A binder for this anti-sigma factor antagonist, a bacterial protein, faces several kinds of chemistry at once. The site combines aliphatic side chains, a serine-bearing turn into a helix, and a run of arginines and lysines. Covering nonpolar surface releases water favorably, but any polar group covered along with it needs a new partner.

The target sequence is: MTLKISTKLSEATTSYLVLDGKLDAITAPELEEFVDRNLDPAIATLILDLQALSFVSSAGLRIFAKLRKMMKSRDGKAFFVNLSPQVKKVFDIVKAVPIAEVFQDIEELDAYLANMQRKDTEEQD

The starting binder, a helical miniprotein of 89 residues, is: SAKELARLDYEGAKEWFLSVDPFEDPEGYFTALVILTLAFNTAVAYGALSKKEIKEMKKALKKGKKLAKKALKKLFPELYKKNKDYFAQ

Here is the predicted structure of the unmutated complex.
């Protein structure tokens, strides 16, 4: 059992987390605690990079759903990127529900986020 | 072990599902139902549940599906429409 959670890039309202290892009933509480401890209330965009995530169980999906709900309650969003084929199969099984917004590759998400951040900056000006 | 992990996954999914009110949070209830169904099927496959637990959870999931359908039709019709095939089974 191992899960390593690290911050790749953090901005004033965006947090980018890299999940490395397995997300199961043992490690899912570690992700929840990490977010509880480290996610600034001002963060409106939470990105979870799953490229190094080799396994996700229903406990992992439950934590992802909790994080999405938490972000929605603060009028924010959670995004999942870089799903491996085996993790994507798990998301496909539950595709009937909108657990979170999922992007197939980093370029798609980067383009989406850059457009949203430019739009937000223009509106605030 | 895989059996023990499947049992823990199931217990967590069940607790979460029971905590969600379908008419206050129909999207969340439907999400919890789908995740619990996956966790249940996995736990059954690993032999992690008793026959009594399996019988009781099959009934609860059937009831939960009916309730999720009612709540989504009333409170979140766009999500219901996207999932009509799920509820037609």
């Amino acid at each position: 059992m191992t899960l390593k959670i690290s911050t790749k890039l953090s901005e004033a309202t965006t947090s980018y987390l890299v999940l490395d290892g397995k997300l199961d009933a043992i490690t899912a509480p570690e992700l929840e605690e990490f977010v509880d401890r480290n996610l600034d209330p001002a963060i409106a965009t939470l990105i979870l990079d799953l490229q190094a995530l080799s396994f996700v169980s229903s406990a992992g999906l439950r934590i992802f759903a909790k994080l999405r709900k938490m972000m929605k309650s603060r009028d924010g969003k959670a995004f999942f990127v870089n799903l491996s084929p085996q993790v994507k199969k798990v998301f496909d099984i539950v595709k009937a529900v909108p657990i979170a917004e999922v992007f197939q590759d980093i370029e798609e998400l980067d383009a989406y986020l850059a457009n949203m951040q430019r739009k937000d900056t223009e509106e605030q000006d | 072990s895989a059996k023990e992990l499947a049992r823990l996954d199931y217990e967590g999914a069940k607790e979460w599902f029971l905590s969600v009110d379908p008419f206050e949070d129909p999207e969340g209830y439907f999400t919890a139902l789908v995740i619990l169904t996956l966790a249940f099927n996995t736990a059954v496959a690993y032999g992690a549940l008793s026959k009594k637990e399996i019988k009781e959870m099959k009934k609860a999931l059937k009831k939960g599906k009916k309730l999720a359908k009612k709540a989504l039709k009333k409170l979140f019709p766009e999500l219901y429409k996207k999932n009509k095939d799920y509820f037609a089974q």

All structures and outcomes described here come from computation, not from experiment.

At the outset, the binder's first helix sets L5, D9 and W16 against the target. Its second lays F30, T31, V34 and I35 across a largely nonpolar surface that includes target L61, V94, A96 and V97, while binder D25 and E27 pair with basic side chains. Each round mutates the parent sequence, meaning the best design so far.

The first round makes D9->M + W16->E in the first helix. Binder D9 hydrogen-bonds to target S57 and the backbone of A25 and rests against A59, while binder W16 lies on target R62 and K66. The pair is flagged as probably binding far more loosely than the parent sequence, and is dropped. No reliable bound arrangement emerges. Losing either the hydrogen bonds or the aromatic cover could be responsible, and this round cannot separate the two.

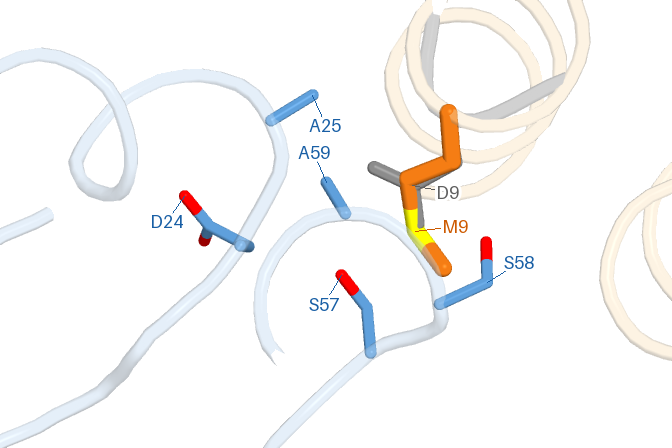
D9->M overlaid on the parent's pose near target A25, S57 and A59, with the old side chain in gray, the new one in orange and target residues in blue. These views use one predicted model apiece and draw its polar contacts as dashes; the text follows the consensus of the predictions, so the two can differ.

Next comes G28->E, at a second-helix position with no lasting contact with the target. With this mutation installed, the design is predicted to be a superior binder, and it becomes the parent sequence. E28 forms a salt bridge with target K69, already the partner of binder D25. The added carboxylate probably strengthens the charge complementarity along this basic edge.

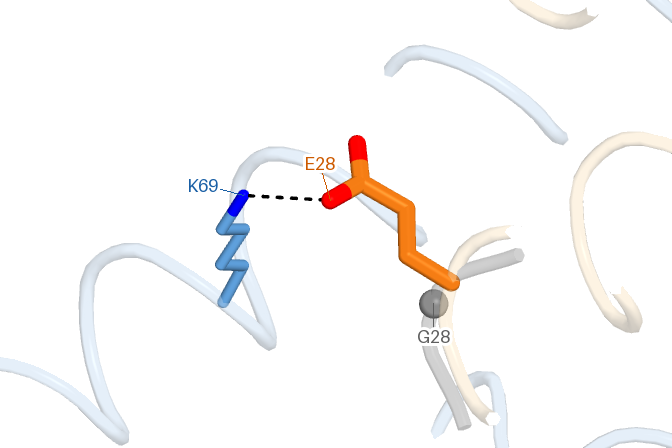
G28->E beside target K69.

In the first helix, G12->I replaces a glycine that only grazes target R62. Introduce it and the expected result is an improvement in binding, so it is carried forward. I12 rests on target A25, and binder L8 now does too. The isoleucine plausibly fills space that glycine leaves empty, and removing a flexible glycine may also steady the helix.

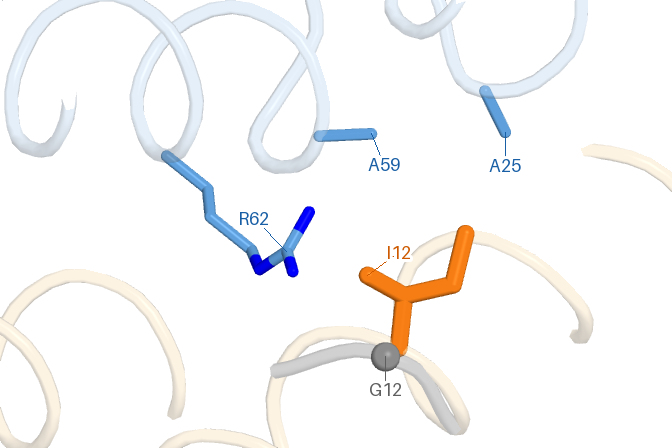
G12->I with target A25, A59 and R62.

L79->K alters a fourth-helix leucine that leans on target P98. Against the parent sequence, it is predicted to make a poorer binder, and leucine stays. The lysine lies close to target R68, and binder E27 loses its contact with target P98. Repulsion between the positive charges is the likely cost.

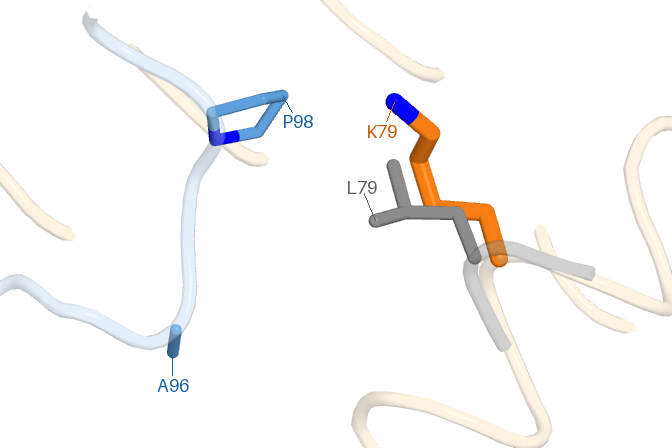
L79->K with target A96 and P98.

L5->V shortens a first-helix side chain that sits against target I26. The variant is modelled as binding less tightly than the parent sequence and is set aside. Valine touches target D24 instead of I26, which suggests that it is too short to keep the better-matched nonpolar partner.

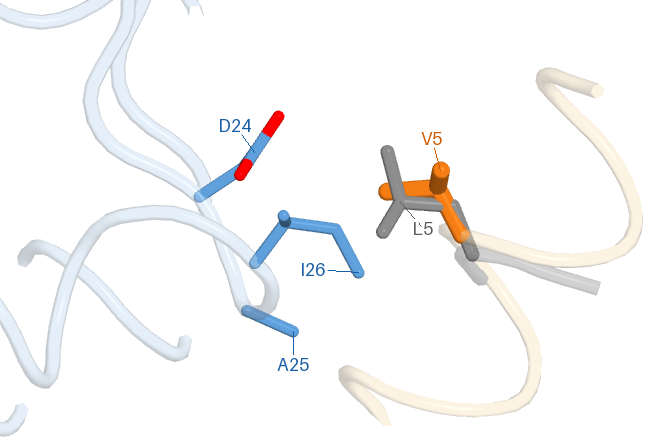
L5->V with target D24, A25 and I26.

I12->Q puts an amide where the binder's isoleucine meets target A25. It registers as probably looser than the parent sequence, so I12 is retained. Glutamine still touches A25 and hydrogen-bonds to target R62. Binder D9 also gains hydrogen bonds to target S58, while binder F30 loses target A96. The new bonds may do little more than replace those made with water, too little to repay the loss of nonpolar packing.

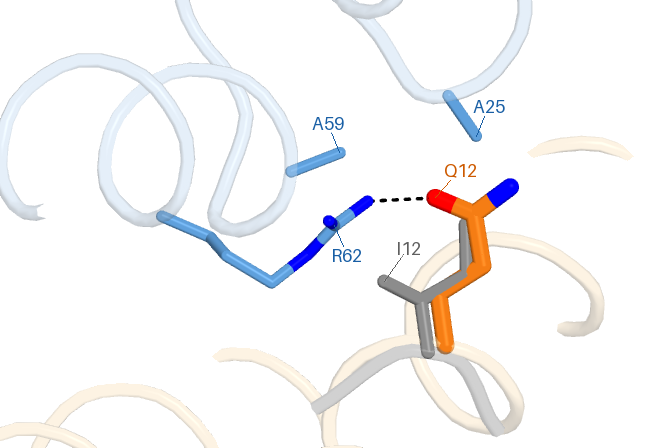
I12->Q with target A25, A59 and R62.

T31->L changes a second-helix threonine that abuts target V97. With leucine installed, the design is expected to be a far inferior binder, and the mutation is discarded. L31 reaches target A65 and I99 as well as V97, but its neighbor F30 parts from target A96. The larger side chain may wedge the helix out of its seat, so touching more residues need not mean fitting better.

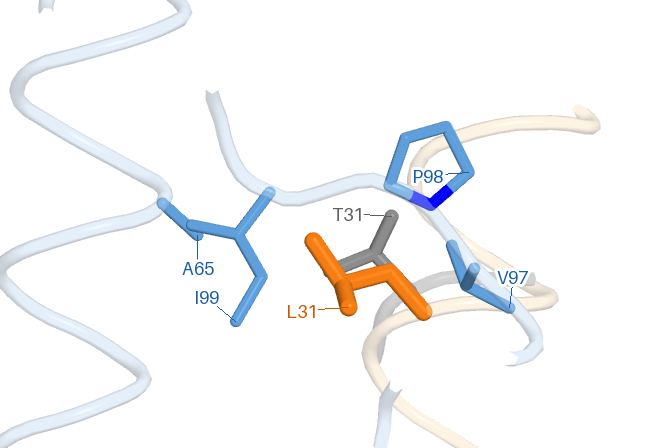
T31->L among target A65, V97, P98 and I99.

L8->V concerns the first-helix leucine that shares target A25 with binder I12. Introduce it and the prediction is a decline in binding, which leaves the parent sequence as it is. Valine scarcely reaches A25. Lost reach is the simplest explanation, although valine's lower preference for helices may contribute.

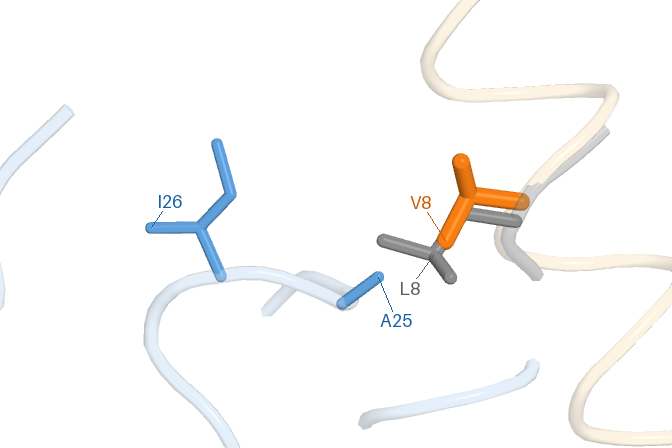
L8->V with target A25 and I26.

D9->N removes the charge but keeps the approximate shape of the binder aspartate, which in the current parent hydrogen-bonds to target S57. Against the parent sequence, it is predicted to leave a much poorer binder, and it is not kept. The variant cannot be placed on the target with confidence. Target S57 lies just before the start of a helix, where hydroxyls and free backbone NH groups commonly welcome an anion, so the charge itself probably matters.

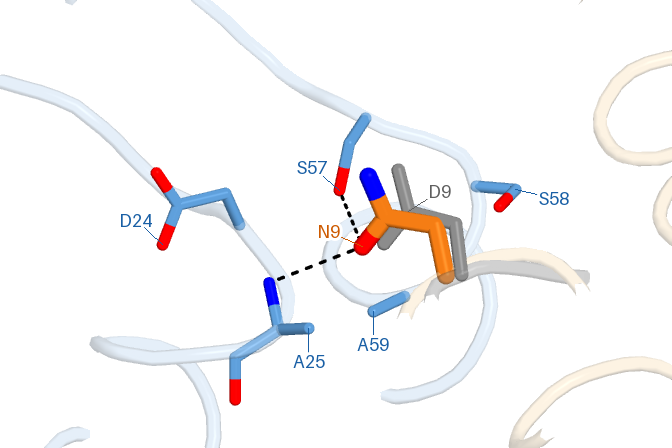
D9->N with target D24, A25, S57, S58 and A59.

L38->F + A39->G changes adjacent residues of the second helix, where L38 contacts target V94 and A39 just brushes target S58. The resulting complex is computed to hold together more tightly than that of the parent sequence, and both mutations are adopted. F38 spreads over target S57, S58, L61, V90, I93 and V94, while G39 remains marginal. Binder D9 gains packing against target S57 and a backbone hydrogen bond to S58, and binder I12 reaches target A59. The ring may fill a shallow hollow and the glycine may allow a closer approach, but the gain can be assigned only to the pair.

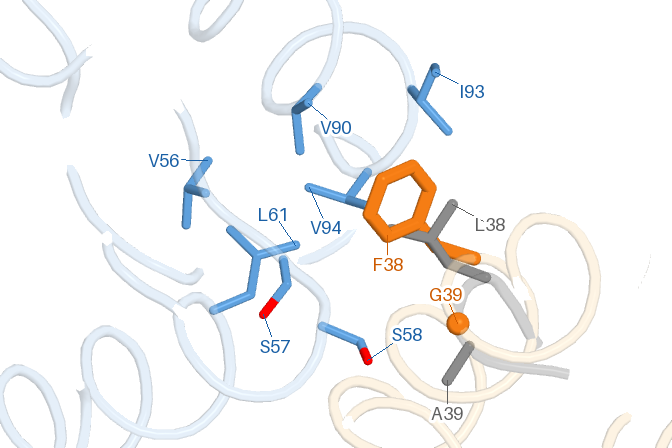
L38->F + A39->G with target S57, S58, L61, V90, I93 and V94.

A60->I enlarges a residue in the binder's third helix that has no persistent contact with the target. The mutation comes out as probably indistinguishable from the parent sequence in binding, and alanine is kept. Isoleucine finds no partner on the target either, as befits a position away from the interface.

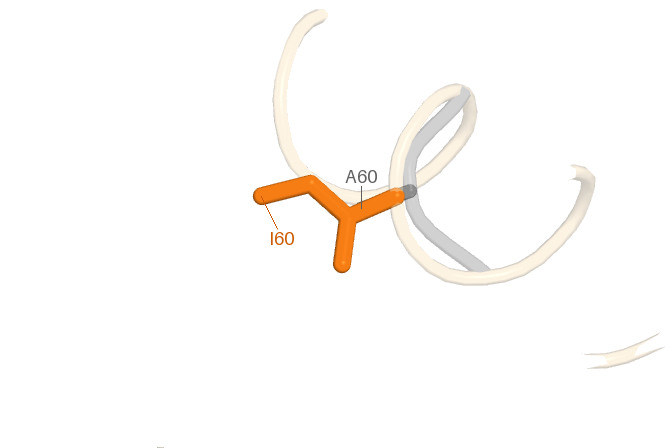
A60->I, with no target residue near enough to be drawn.

L5->F offers an aromatic ring where the binder's leucine now touches both D24 and I26 of the target. With it installed, the design is predicted to be an inferior binder, so L5 remains. Phenylalanine keeps I26 but not D24, and binder D9 trades its hydrogen bond to the target A25 backbone for bonds to target S58. Taken with the valine result, this suggests that leucine's size and shape suit this loop, and that a ring disturbs the neighboring polar network.

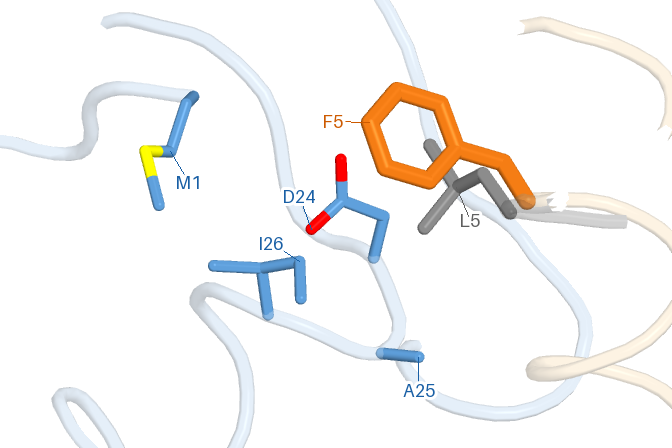
L5->F with target M1, D24, A25 and I26.

L79->V trims the fourth-helix leucine that lies against target P98. Introduce it and the calculation shows essentially no shift in binding, so the parent sequence stands. Valine makes no steady contact with the target. The P98 contact therefore seems to be worth little, which supports charge repulsion as the trouble with lysine here.

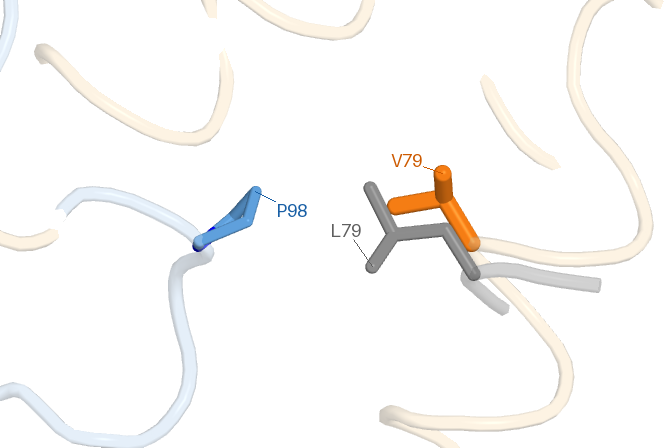
L79->V beside target P98.

F38->M substitutes a flexible chain for the binder ring that covers target S57, S58, L61, V90, I93 and V94. Against the parent sequence, the variant is predicted to be a poorer binder and is passed over. Methionine touches the same residues, so the contacts alone do not explain the difference. A rigid, flat ring may fill the space more fully and give up less freedom on binding.

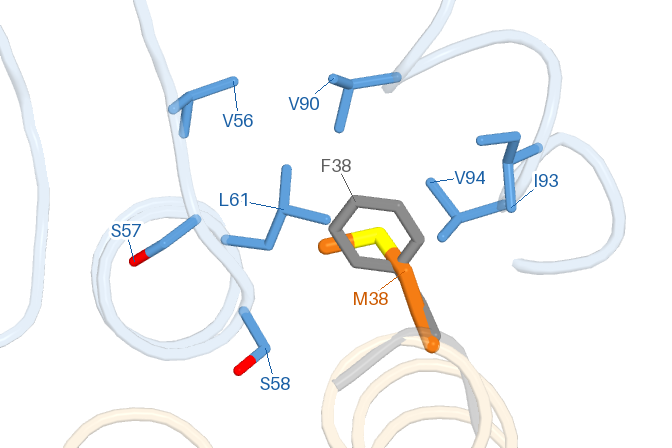
F38->M with target S57, S58, L61, V90, I93 and V94.

F30->K + F38->I replaces two aromatic residues of the second helix, the first lying on target A96 and V97 and the second on the patch around target L61 and V94. This complex is expected to be far less tight than that of the parent sequence, and both phenylalanines stay. No dependable binding geometry is found. A charge on nonpolar surface and a smaller, branched residue at binder position 38 could each do harm, but their shares are unknown.

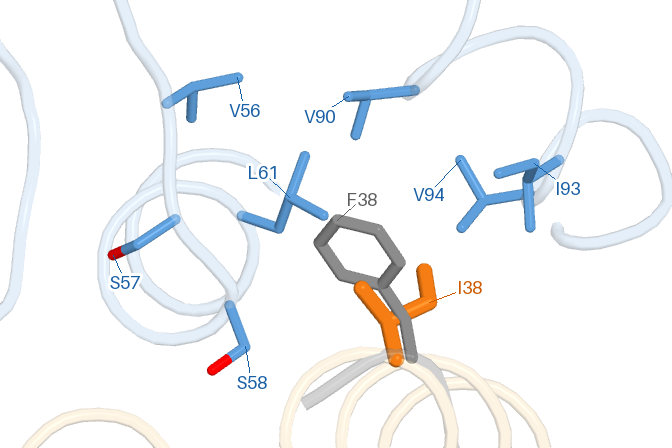
F38->I with target S57, S58, L61, V90, I93 and V94.

D9->E keeps the charge and adds a methylene. In the parent, binder D9 nestles against target S57 and hydrogen-bonds to it and to the A25 backbone, with a backbone hydrogen bond to S58 as well. The mutation is flagged as probably looser than the parent sequence and is not adopted. Glutamate hydrogen-bonds to target S57, S58 and the backbones of A25 and A59, but it approaches the like charge of target D24. Binder I12 also loses target A59, and binder F38 loses target S57. The carboxylate still appears welcome, but the longer chain seems to bring repulsion and unsettle nearby packing.

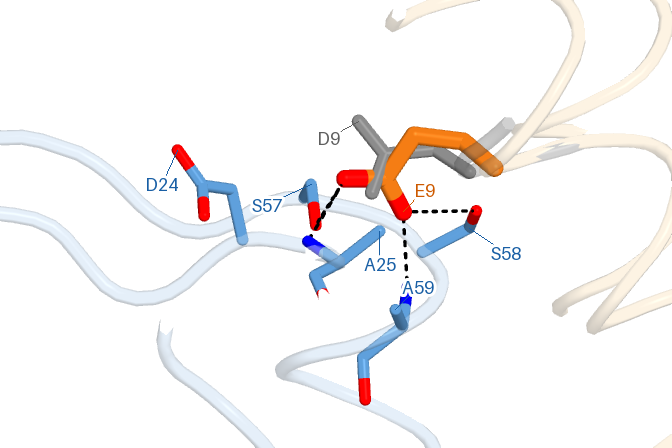
D9->E with target D24, A25, S57, S58 and A59.

D9->T puts a short, neutral, hydroxyl-bearing residue in place of the same aspartate, with its bonds to target A25, S57 and S58. With threonine installed, the design is predicted to be a far inferior binder, and D9 is retained. The model yields no trustworthy placement. As with asparagine, the ability to hydrogen-bond apparently cannot stand in for the carboxylate.

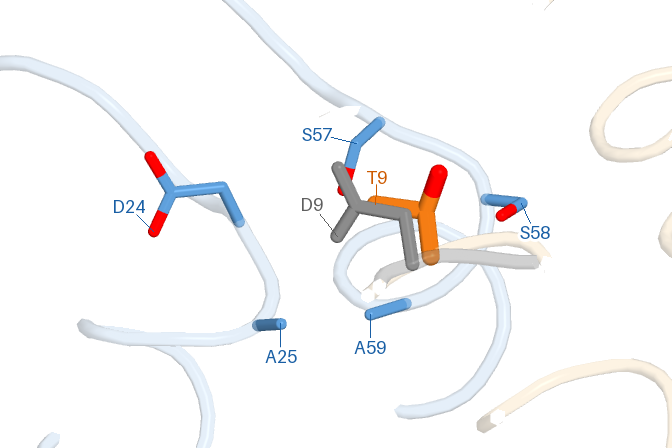
D9->T overlaid on the parent's pose near target D24, A25, S57, S58 and A59.

The best design overall carries G12->I + G28->E + L38->F + A39->G. It is predicted to bind far better than the starting design, and its interface is modelled with confidence.

Its sequence is: SAKELARLDYEIAKEWFLSVDPFEDPEEYFTALVILTFGFNTAVAYGALSKKEIKEMKKALKKGKKLAKKALKKLFPELYKKNKDYFAQ

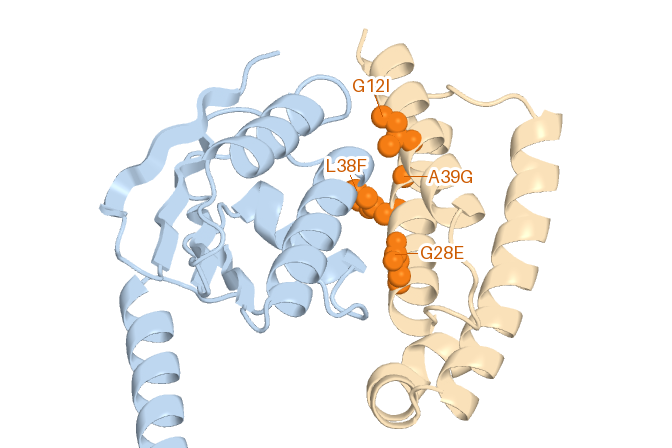
The whole final complex, with the target in pale blue, the binder in pale orange and the side chains that differ from the start as orange spheres.

For this target, the predictions favor an aspartate at binder position 9, engaging target A25, S57 and S58, with aliphatic support around it: leucines at 5 and 8 and isoleucine at 12, over the target's D24 to I26 loop and A59. On the second helix they favor phenylalanine at 38, accompanied by glycine at 39, against target L61, V90, I93 and V94, and a compact residue such as threonine at 31. Binder F30, V34 and I35 complete the nonpolar face, and binder W16 covers target R62 and A65, though none of these is tested alone. Acidic residues at binder positions 25, 27 and 28 complement target R68, K69 and K72.

The predictions disfavor neutralizing or lengthening binder D9, shortening L5 or L8, placing a ring at 5 or an amide at 12, enlarging T31, giving up the ring at 38, and bringing a positive charge near target R68. Throughout, they reward a match of shape and charge more consistently than they reward additional contacts.